Q: The target is a fibronectin type-III domain of human usherin: PPEGLSPPVISYVSMNPQKLLISWIPPEQSNGIIQSYRLQRNEMLYPFSFDPVTFNYTDEELLPFSTYSYALQACTSGGCSTSKPTSITTLEAAPS

The starting binder is a nanobody: QVQLQESGGGLVQPGGSLRLSCAASGFLGSPLMDSWVRQAPGEGREWVSSILWIGGSTYYADSVKGRFTIARDNVKNTLYLLMDSLKSDDTAVYYCARLYRRDDYAELSWGQGTQVTVSS

Folding the sequences together gives this model.
């Protein structure tokens, strides 16, 4: 499995309390051909994966003023590794 | 609009060397990372190497580490891949790519590709 996998970087999107931009970099040691990246949100693995040349994802339909934790997974045929997580709290929205 | 154009590919014998260039033009927001990616016939795209804009840290797939060097000339706005000790398994179309932060979104721009063929 890959080694030296950094946590993803999380940024706000257009002051939108329901979106986050998640971006990442390649592992320091690939230990094989990288076949995919995957994201975990709050320890739940997304049902889709990203090809090895994709380095960002915009997460949507999040709750305002809510804390989300993201971790990156990188996989070769020899297995997967998961980064330490990064946490962020979404922006506030007007009361309903 | 960013335009990326690769050059420097060709036919080379095993053990040989090539230097690929990727000239960038146009203006986009904040560049984050430049990468080289290759695709052999009938196979998926394979990440080869990346260089970060800030700090200049470099990353290599293990299959090319020690043989390939990624470099960037910011004055000429050109990305390079110096390839040494080439093997038949390196035969592929090589693409450069640039990741940008544009406003609140990241966008990946691709070049047209340059063919590298390693055969005896």

Where do they meet?

A: The site spans target strand residues, including Leu21 and Asn56, and loop residues, including Val13, Ser14, Pro26, Val53 and Phe55. The binder's CDR3 lies against Val13, Ser14, Leu21 and Asn56, while its Met33, Val37, Trp47, Tyr59 and Trp110 cover the nonpolar surface around target Pro26, Val53 and Phe55. Binder Asp62 and Lys65 add hydrogen bonds. Numbering is sequential along each chain, not by an antibody scheme. All structures and binding outcomes here are computed rather than measured.

Q: How does A106R affect binding in the first trial?

A: Predicted binding suffers greatly. Binder Ala106, in CDR3, rests against target Leu21 and Asn56, and with arginine no reliable pose emerges. A long, charged side chain probably fits poorly against these strands.

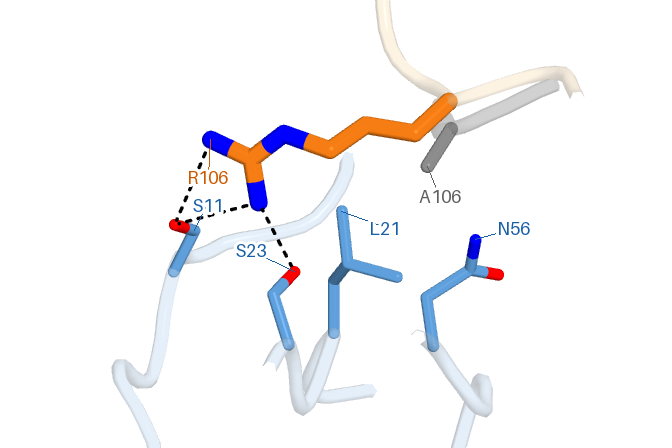
A106R near target Leu21 and Asn56, with the old side chain gray, the new one orange and target residues blue. These views use one predicted model apiece and draw its polar contacts as dashes; some don't hold up in repeat predictions, and the text doesn't count them.

Q: Would S50T with R101E leave binding unaffected?

A: No, it is predicted to drop. Binder Ser50 only grazes target Pro26, whereas Arg101 hydrogen-bonds to target Ser11 and the Tyr12 backbone and lies against Leu21. Glutamate could not donate those bonds, but the variant's placement is uncertain and either substitution may be responsible.

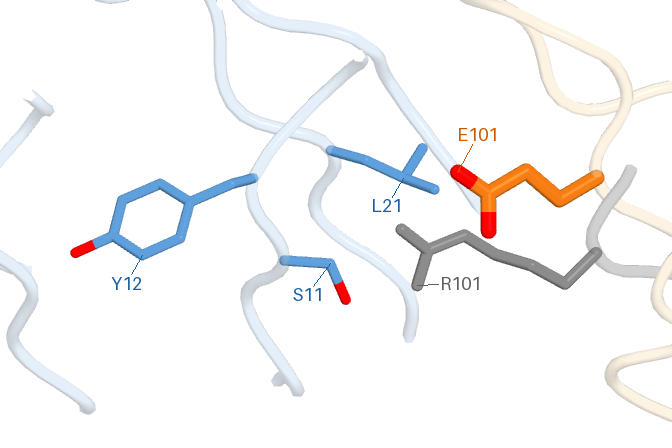
R101E beside target Ser11, Tyr12 and Leu21.

Q: How does S35F rate as a modification?

A: Harmful, the prediction suggests. Binder Ser35, in CDR1, just reaches target Phe55. An aromatic neighbour for that ring sounds attractive, but the variant has no dependable pose, perhaps because there is too little room.

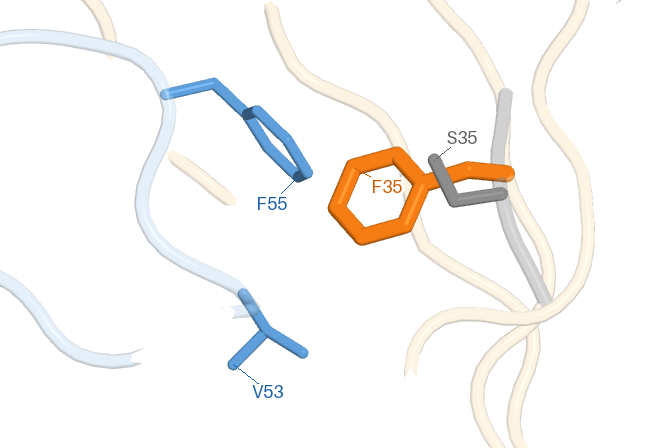
S35F with target Val53 and Phe55.

Q: What is the effect of R101S alone?

A: Modelled binding suffers, and the complex becomes uncertain. Serine is probably too short to replace either arginine's hydrogen bonds or its packing against target Leu21. This trial cannot tell which matters more.

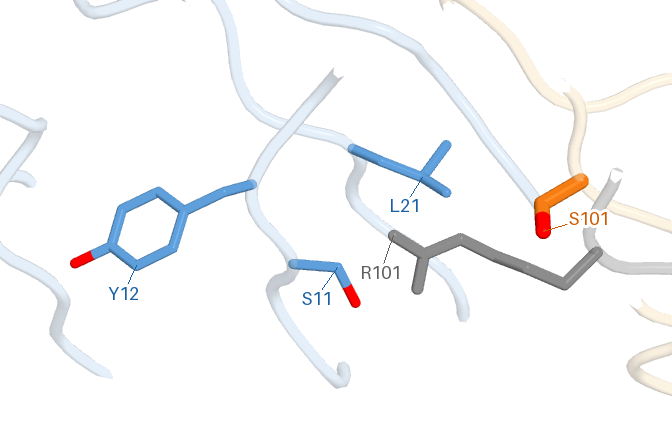
R101S near target Ser11, Tyr12 and Leu21.

Q: Is binding unchanged by M33W with Y105T?

A: No, it is expected to fall. Binder Met33, in CDR1, sits against target Pro26 and Phe55, while Tyr105, in CDR3, skims target Val13, Leu21 and Thr58. Rigid tryptophan might crowd one site, or threonine fall short of the other, but there is no trustworthy pose to decide.

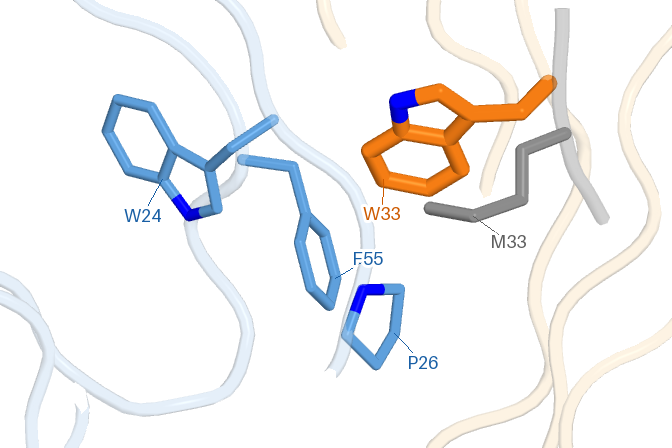
M33W among target Trp24, Pro26 and Phe55.

Q: How would you rate D104E with A106P?

A: Most likely harmful to predicted binding. Binder Asp104, in CDR3, touches target Val13 and hydrogen-bonds to both the side chain and backbone of Ser14. Glutamate may overshoot that geometry, and proline may distort the binder loop. The variant cannot be placed with confidence.

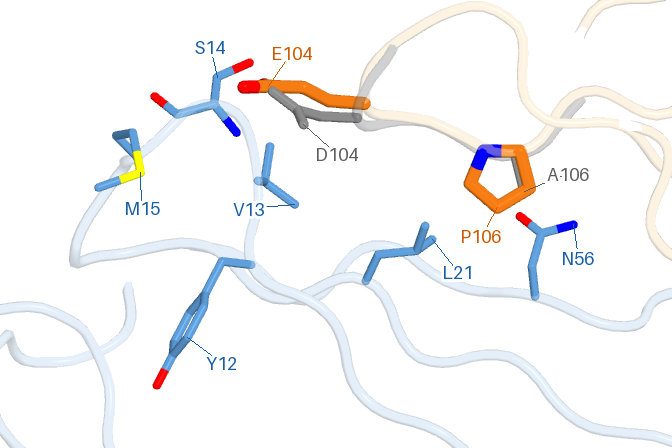
D104E and A106P laid onto the earlier design's pose, near target Val13, Ser14, Leu21 and Asn56.

Q: What do L99F and D104G do together?

A: Computed binding suffers badly, leaving no clear pose. Binder Leu99, in CDR3, brushes target Phe55 and Asn56. Phenylalanine adds bulk there, while glycine removes the side chain that bonds to target Ser14. Both could contribute.

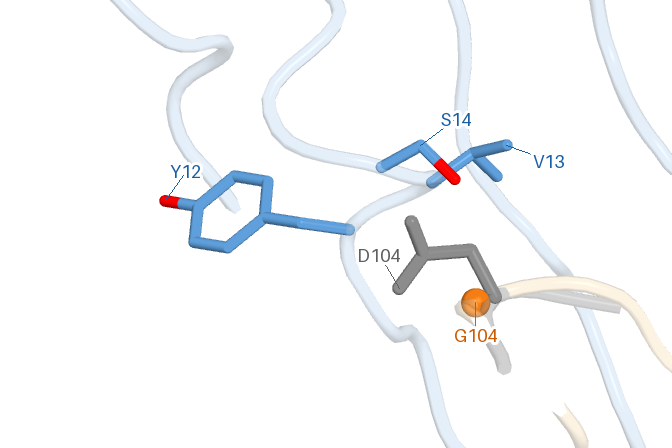
D104G beside target Tyr12, Val13 and Ser14.

Q: Would D104L alone leave binding as it is?

A: No, a steep drop is predicted. Leucine is close to aspartate in size, but its side chain cannot hydrogen-bond to target Ser14. Although no settled pose shows the consequences, this suggests that the position needs aspartate's polar chemistry.

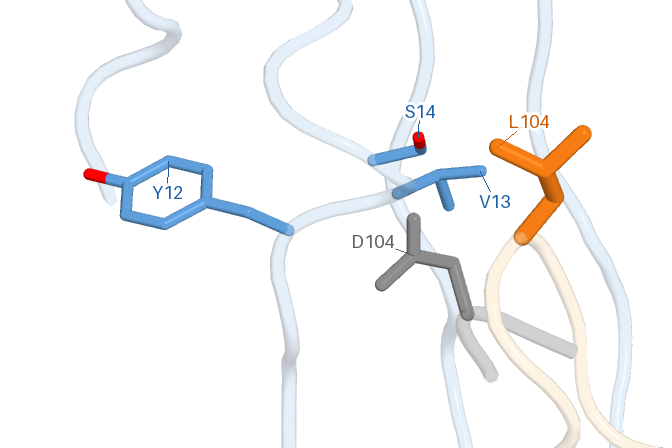
D104L with target Tyr12, Val13 and Ser14.

Q: What is the verdict on D104G with Y105N?

A: Very harmful, by prediction, with no convincing pose. The binder gives up the carboxylate facing target Ser14 and the ring near target Val13, Leu21 and Thr58. Glycine may also loosen CDR3, though these effects cannot be separated.

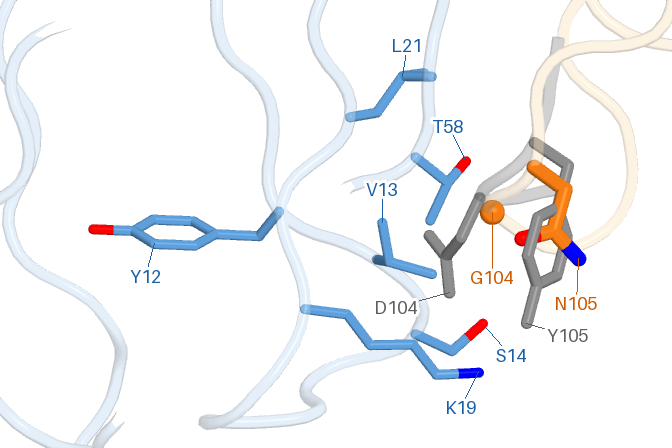
D104G and Y105N near target Val13, Ser14, Leu21 and Thr58.

Q: How does binding respond to L99W with L108I?

A: It is predicted to suffer. Both CDR3 leucines make only glancing contact, Leu99 with target Phe55 and Asn56, and Leu108 with target Val53. Tryptophan may be too large, but the new arrangement is unresolved and the isoleucine could also matter.

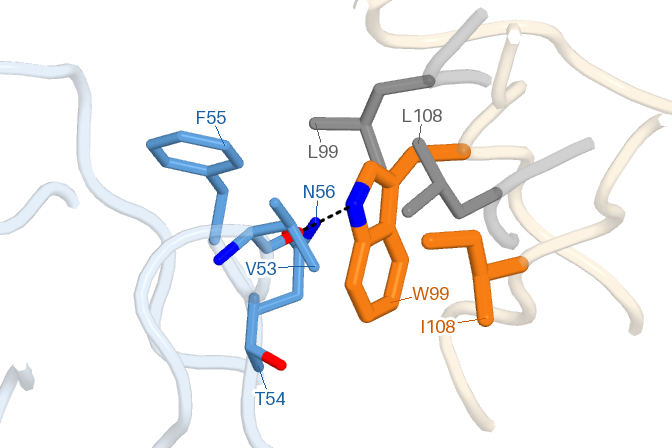
L99W and L108I alongside target Val53, Phe55 and Asn56.

Q: Is it true that Y59E makes no difference?

A: No, modelled binding falls sharply. Binder Tyr59, in CDR2, lies across target Ile25, Pro26 and Glu28. Glutamate removes the ring and would bring a negative charge near Glu28, which may explain why no reliable pose appears. The starting design is still the running best.

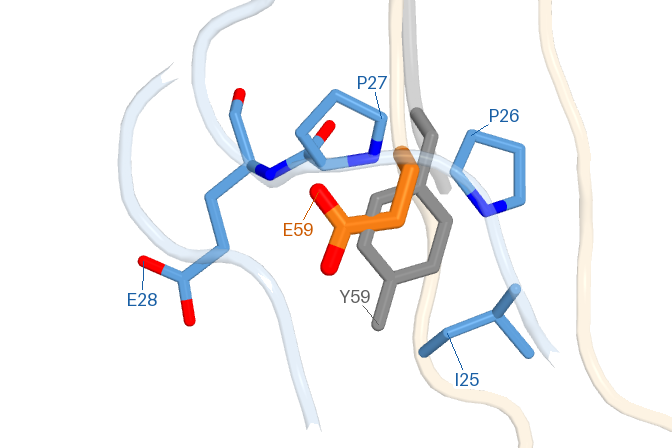
Y59E beside target Ile25, Pro26 and Glu28.

Q: How does L99A rate?

A: Highly beneficial in the prediction, and it becomes the running best. Ala99 grazes target Asn56 and no longer reaches Phe55. The gains lie elsewhere: binder Trp47 meets target Phe55, binder Asp62 meets target Gln29, and binder Tyr105 hydrogen-bonds to target Lys19. Binder Tyr59 loses target Glu28, and Arg101 loses its bond to target Tyr12. Less bulk apparently lets the nanobody settle better.

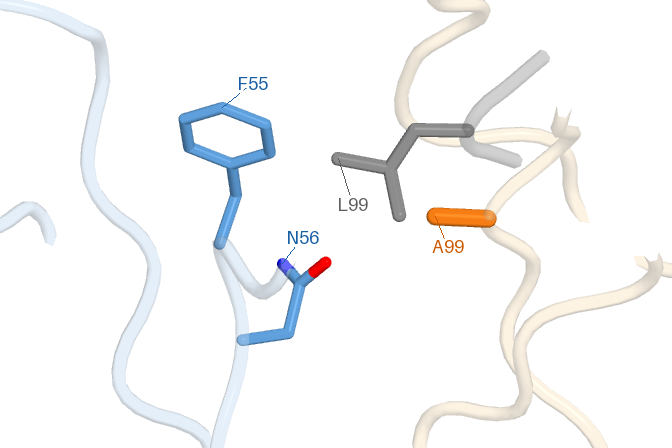
L99A near target Phe55 and Asn56.

Q: With Ala99 carried forward, what does S50R do?

A: Predicted binding suffers severely. Binder Ser50, in CDR2, lightly touches target Pro26 and Phe55. Arginine would probably force bulk and charge against this nonpolar patch, and the variant finds no definite placement.

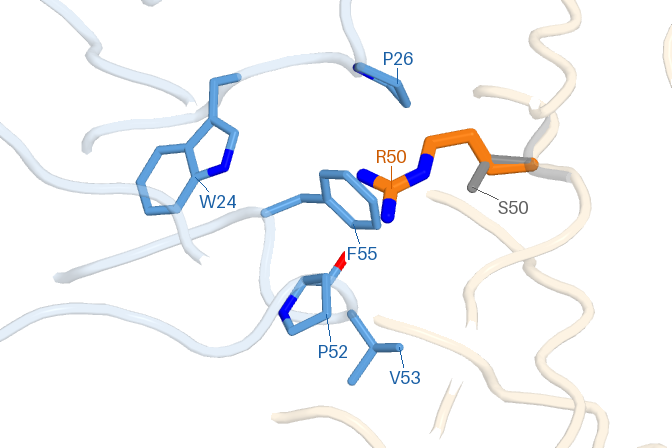
S50R laid onto the earlier design's pose, near target Trp24, Pro26 and Phe55.

Q: Would L32I with A106I leave binding intact?

A: No, a large drop is expected. Binder Leu32, in CDR1, and Ala106 both rest against target Asn56. Isoleucine changes the shape of one and enlarges the other, possibly spoiling that fit, but without a credible pose the cause stays open.

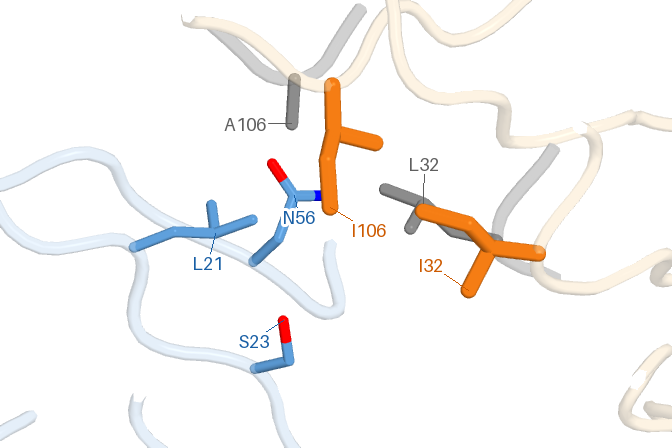
A106I and L32I with target Leu21, Ser23 and Asn56.

Q: How would you judge I54S with G55D?

A: Beneficial, according to the prediction, so both join Ala99 in the running best. Neither CDR2 position contacts the target steadily before or after, and binder Leu52 loses its contact with target Ile25. The loop becomes more polar, but the contacts do not explain the gain.

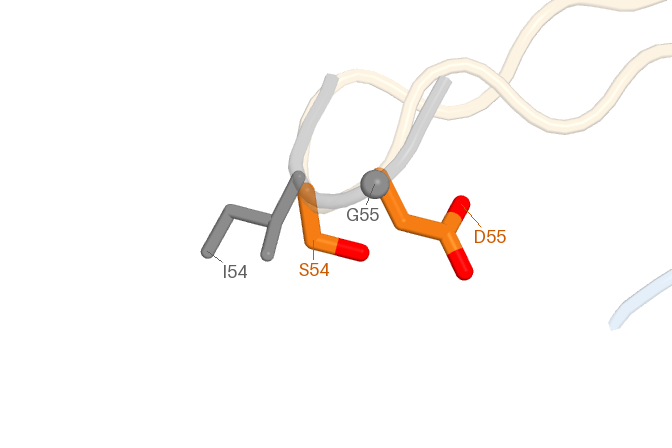
I54S and G55D, with no target residue close enough to be drawn.

Q: What follows from S50R with R101P?

A: Computed binding suffers heavily, and the pose is indeterminate. In the running best, binder Ser50 skims target Phe55, and Arg101 again bonds to the target's Tyr12 backbone. Proline cannot donate that bond, although S50R, already damaging alone, may be enough to account for the loss.

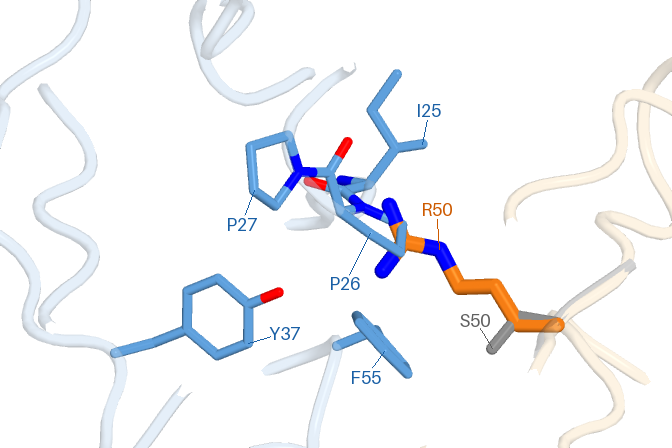
S50R laid onto the earlier design's pose, near target Pro26, Tyr37 and Phe55.

Q: Is binding indifferent to A99L with R101L?

A: No, it is predicted to drop a long way. The restored Leu99 presses on target Phe55 and Asn56, while Leu101 lacks the bond to target Tyr12 and scarcely reaches Leu21. Binder Leu52 regains target Ile25, but binder Leu32, Trp47 and Asp104 lose packing with target Asn56, Val53 and Lys19, respectively. Bulk at 99 plausibly props the surfaces apart, consistent with the L99A trial.

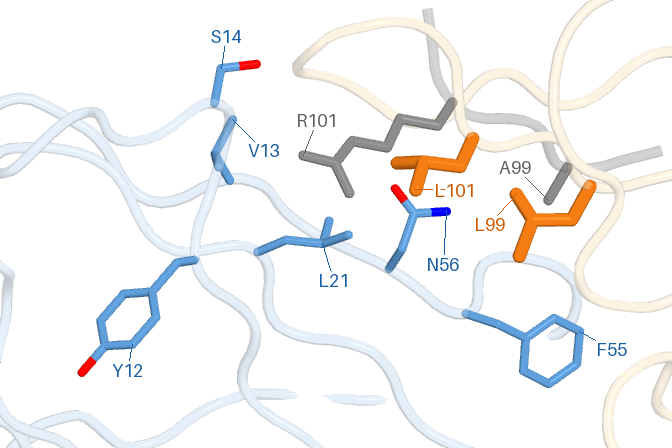
R101L and A99L near target Tyr12, Leu21, Phe55 and Asn56.

Q: How does R101L with A106V rate?

A: Beneficial, as modelled, and both enter the running best. Leu101 trades the bond to target Tyr12 for nonpolar packing against target Leu21. Val106 keeps target Asn56 and also reaches Tyr57. Binder Tyr105 gains contact with target Glu60, while Met33 loses target Ile25. Modest hydrophobic side chains seem to suit these strands, though neither substitution can be credited alone.

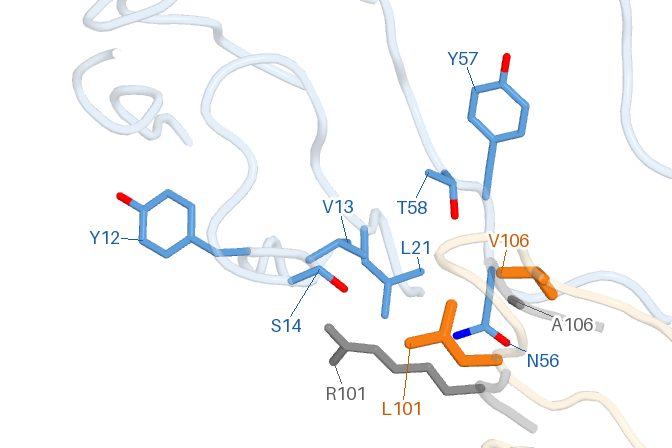
A106V and R101L beside target Tyr12, Leu21, Asn56 and Tyr57.

Q: What is the effect of L32N with D104H?

A: Predicted binding suffers greatly. Binder Asp104 now has a salt bridge to target Lys19, a hydrogen bond to Ser14 and a backbone bond to Thr58. Histidine exchanges these for a bond to target Glu60. Asn32 only brushes target Phe55 and Asn56, where leucine sat against Asn56. Binder Tyr105 also loses target Lys19 and Thr58, and Trp47 loses target Phe55, although binder Leu101 and Leu108 pick up target Asn56 and Val53. Losing the aspartate is a likely cause, but it is not isolated here.

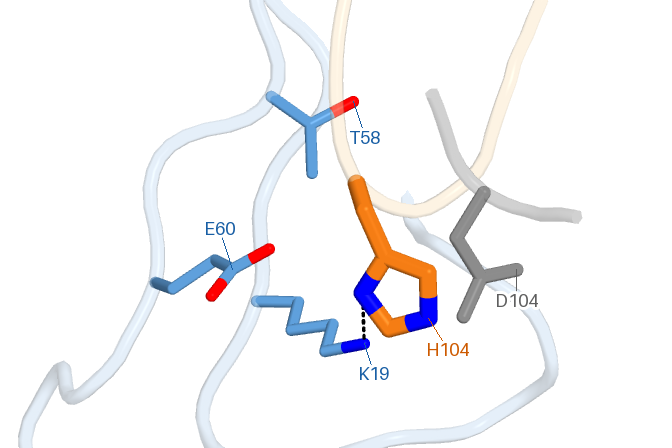
D104H with the old binder laid onto the new pose, near target Lys19, Thr58 and Glu60.

Q: Which design is best overall?

A: The one carrying I54S, G55D, L99A, R101L and A106V, which has a confidently modelled interface and is predicted to bind far better than the start: QVQLQESGGGLVQPGGSLRLSCAASGFLGSPLMDSWVRQAPGEGREWVSSILWSDGSTYYADSVKGRFTIARDNVKNTLYLLMDSLKSDDTAVYYCARAYLRDDYVELSWGQGTQVTVSS

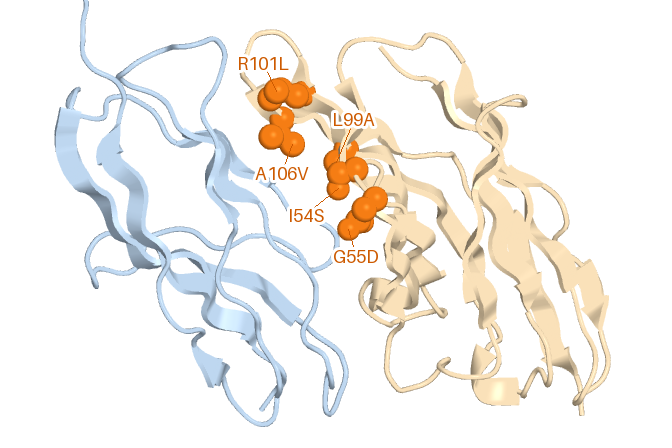
The whole final complex, with the target pale blue, the binder pale orange and side chains that differ from the start as orange spheres.

Q: What does this target want from a binder?

A: In CDR3, the predictions favor a small alanine at 99, the clearest single gain, and aspartate at 104, facing target Ser14 and Lys19. Beside it, binder Tyr105 hydrogen-bonds to target Lys19 and Glu60. Binder Leu101 and Val106 are favored as a nonpolar pair over target Leu21, Asn56 and Tyr57. Binder Ser54 and Asp55 are also favored together, for unclear reasons.

The target's hydrophobic patch is covered by binder Met33, Val37, Trp47, Tyr59 and Trp110, while binder Asp62 and Lys65 hydrogen-bond to the target loop from Glu28 to Asn31. Of these binder residues, only Tyr59 is tested alone, so the case for the others rests mainly on their modelled contacts.

The predictions disfavor bulk at binder positions 35, 50 and 99, arginine at 106, serine at 101, glutamate at 59 and the replacement of Asp104. A residue that hardly touches this target does not necessarily have room to grow.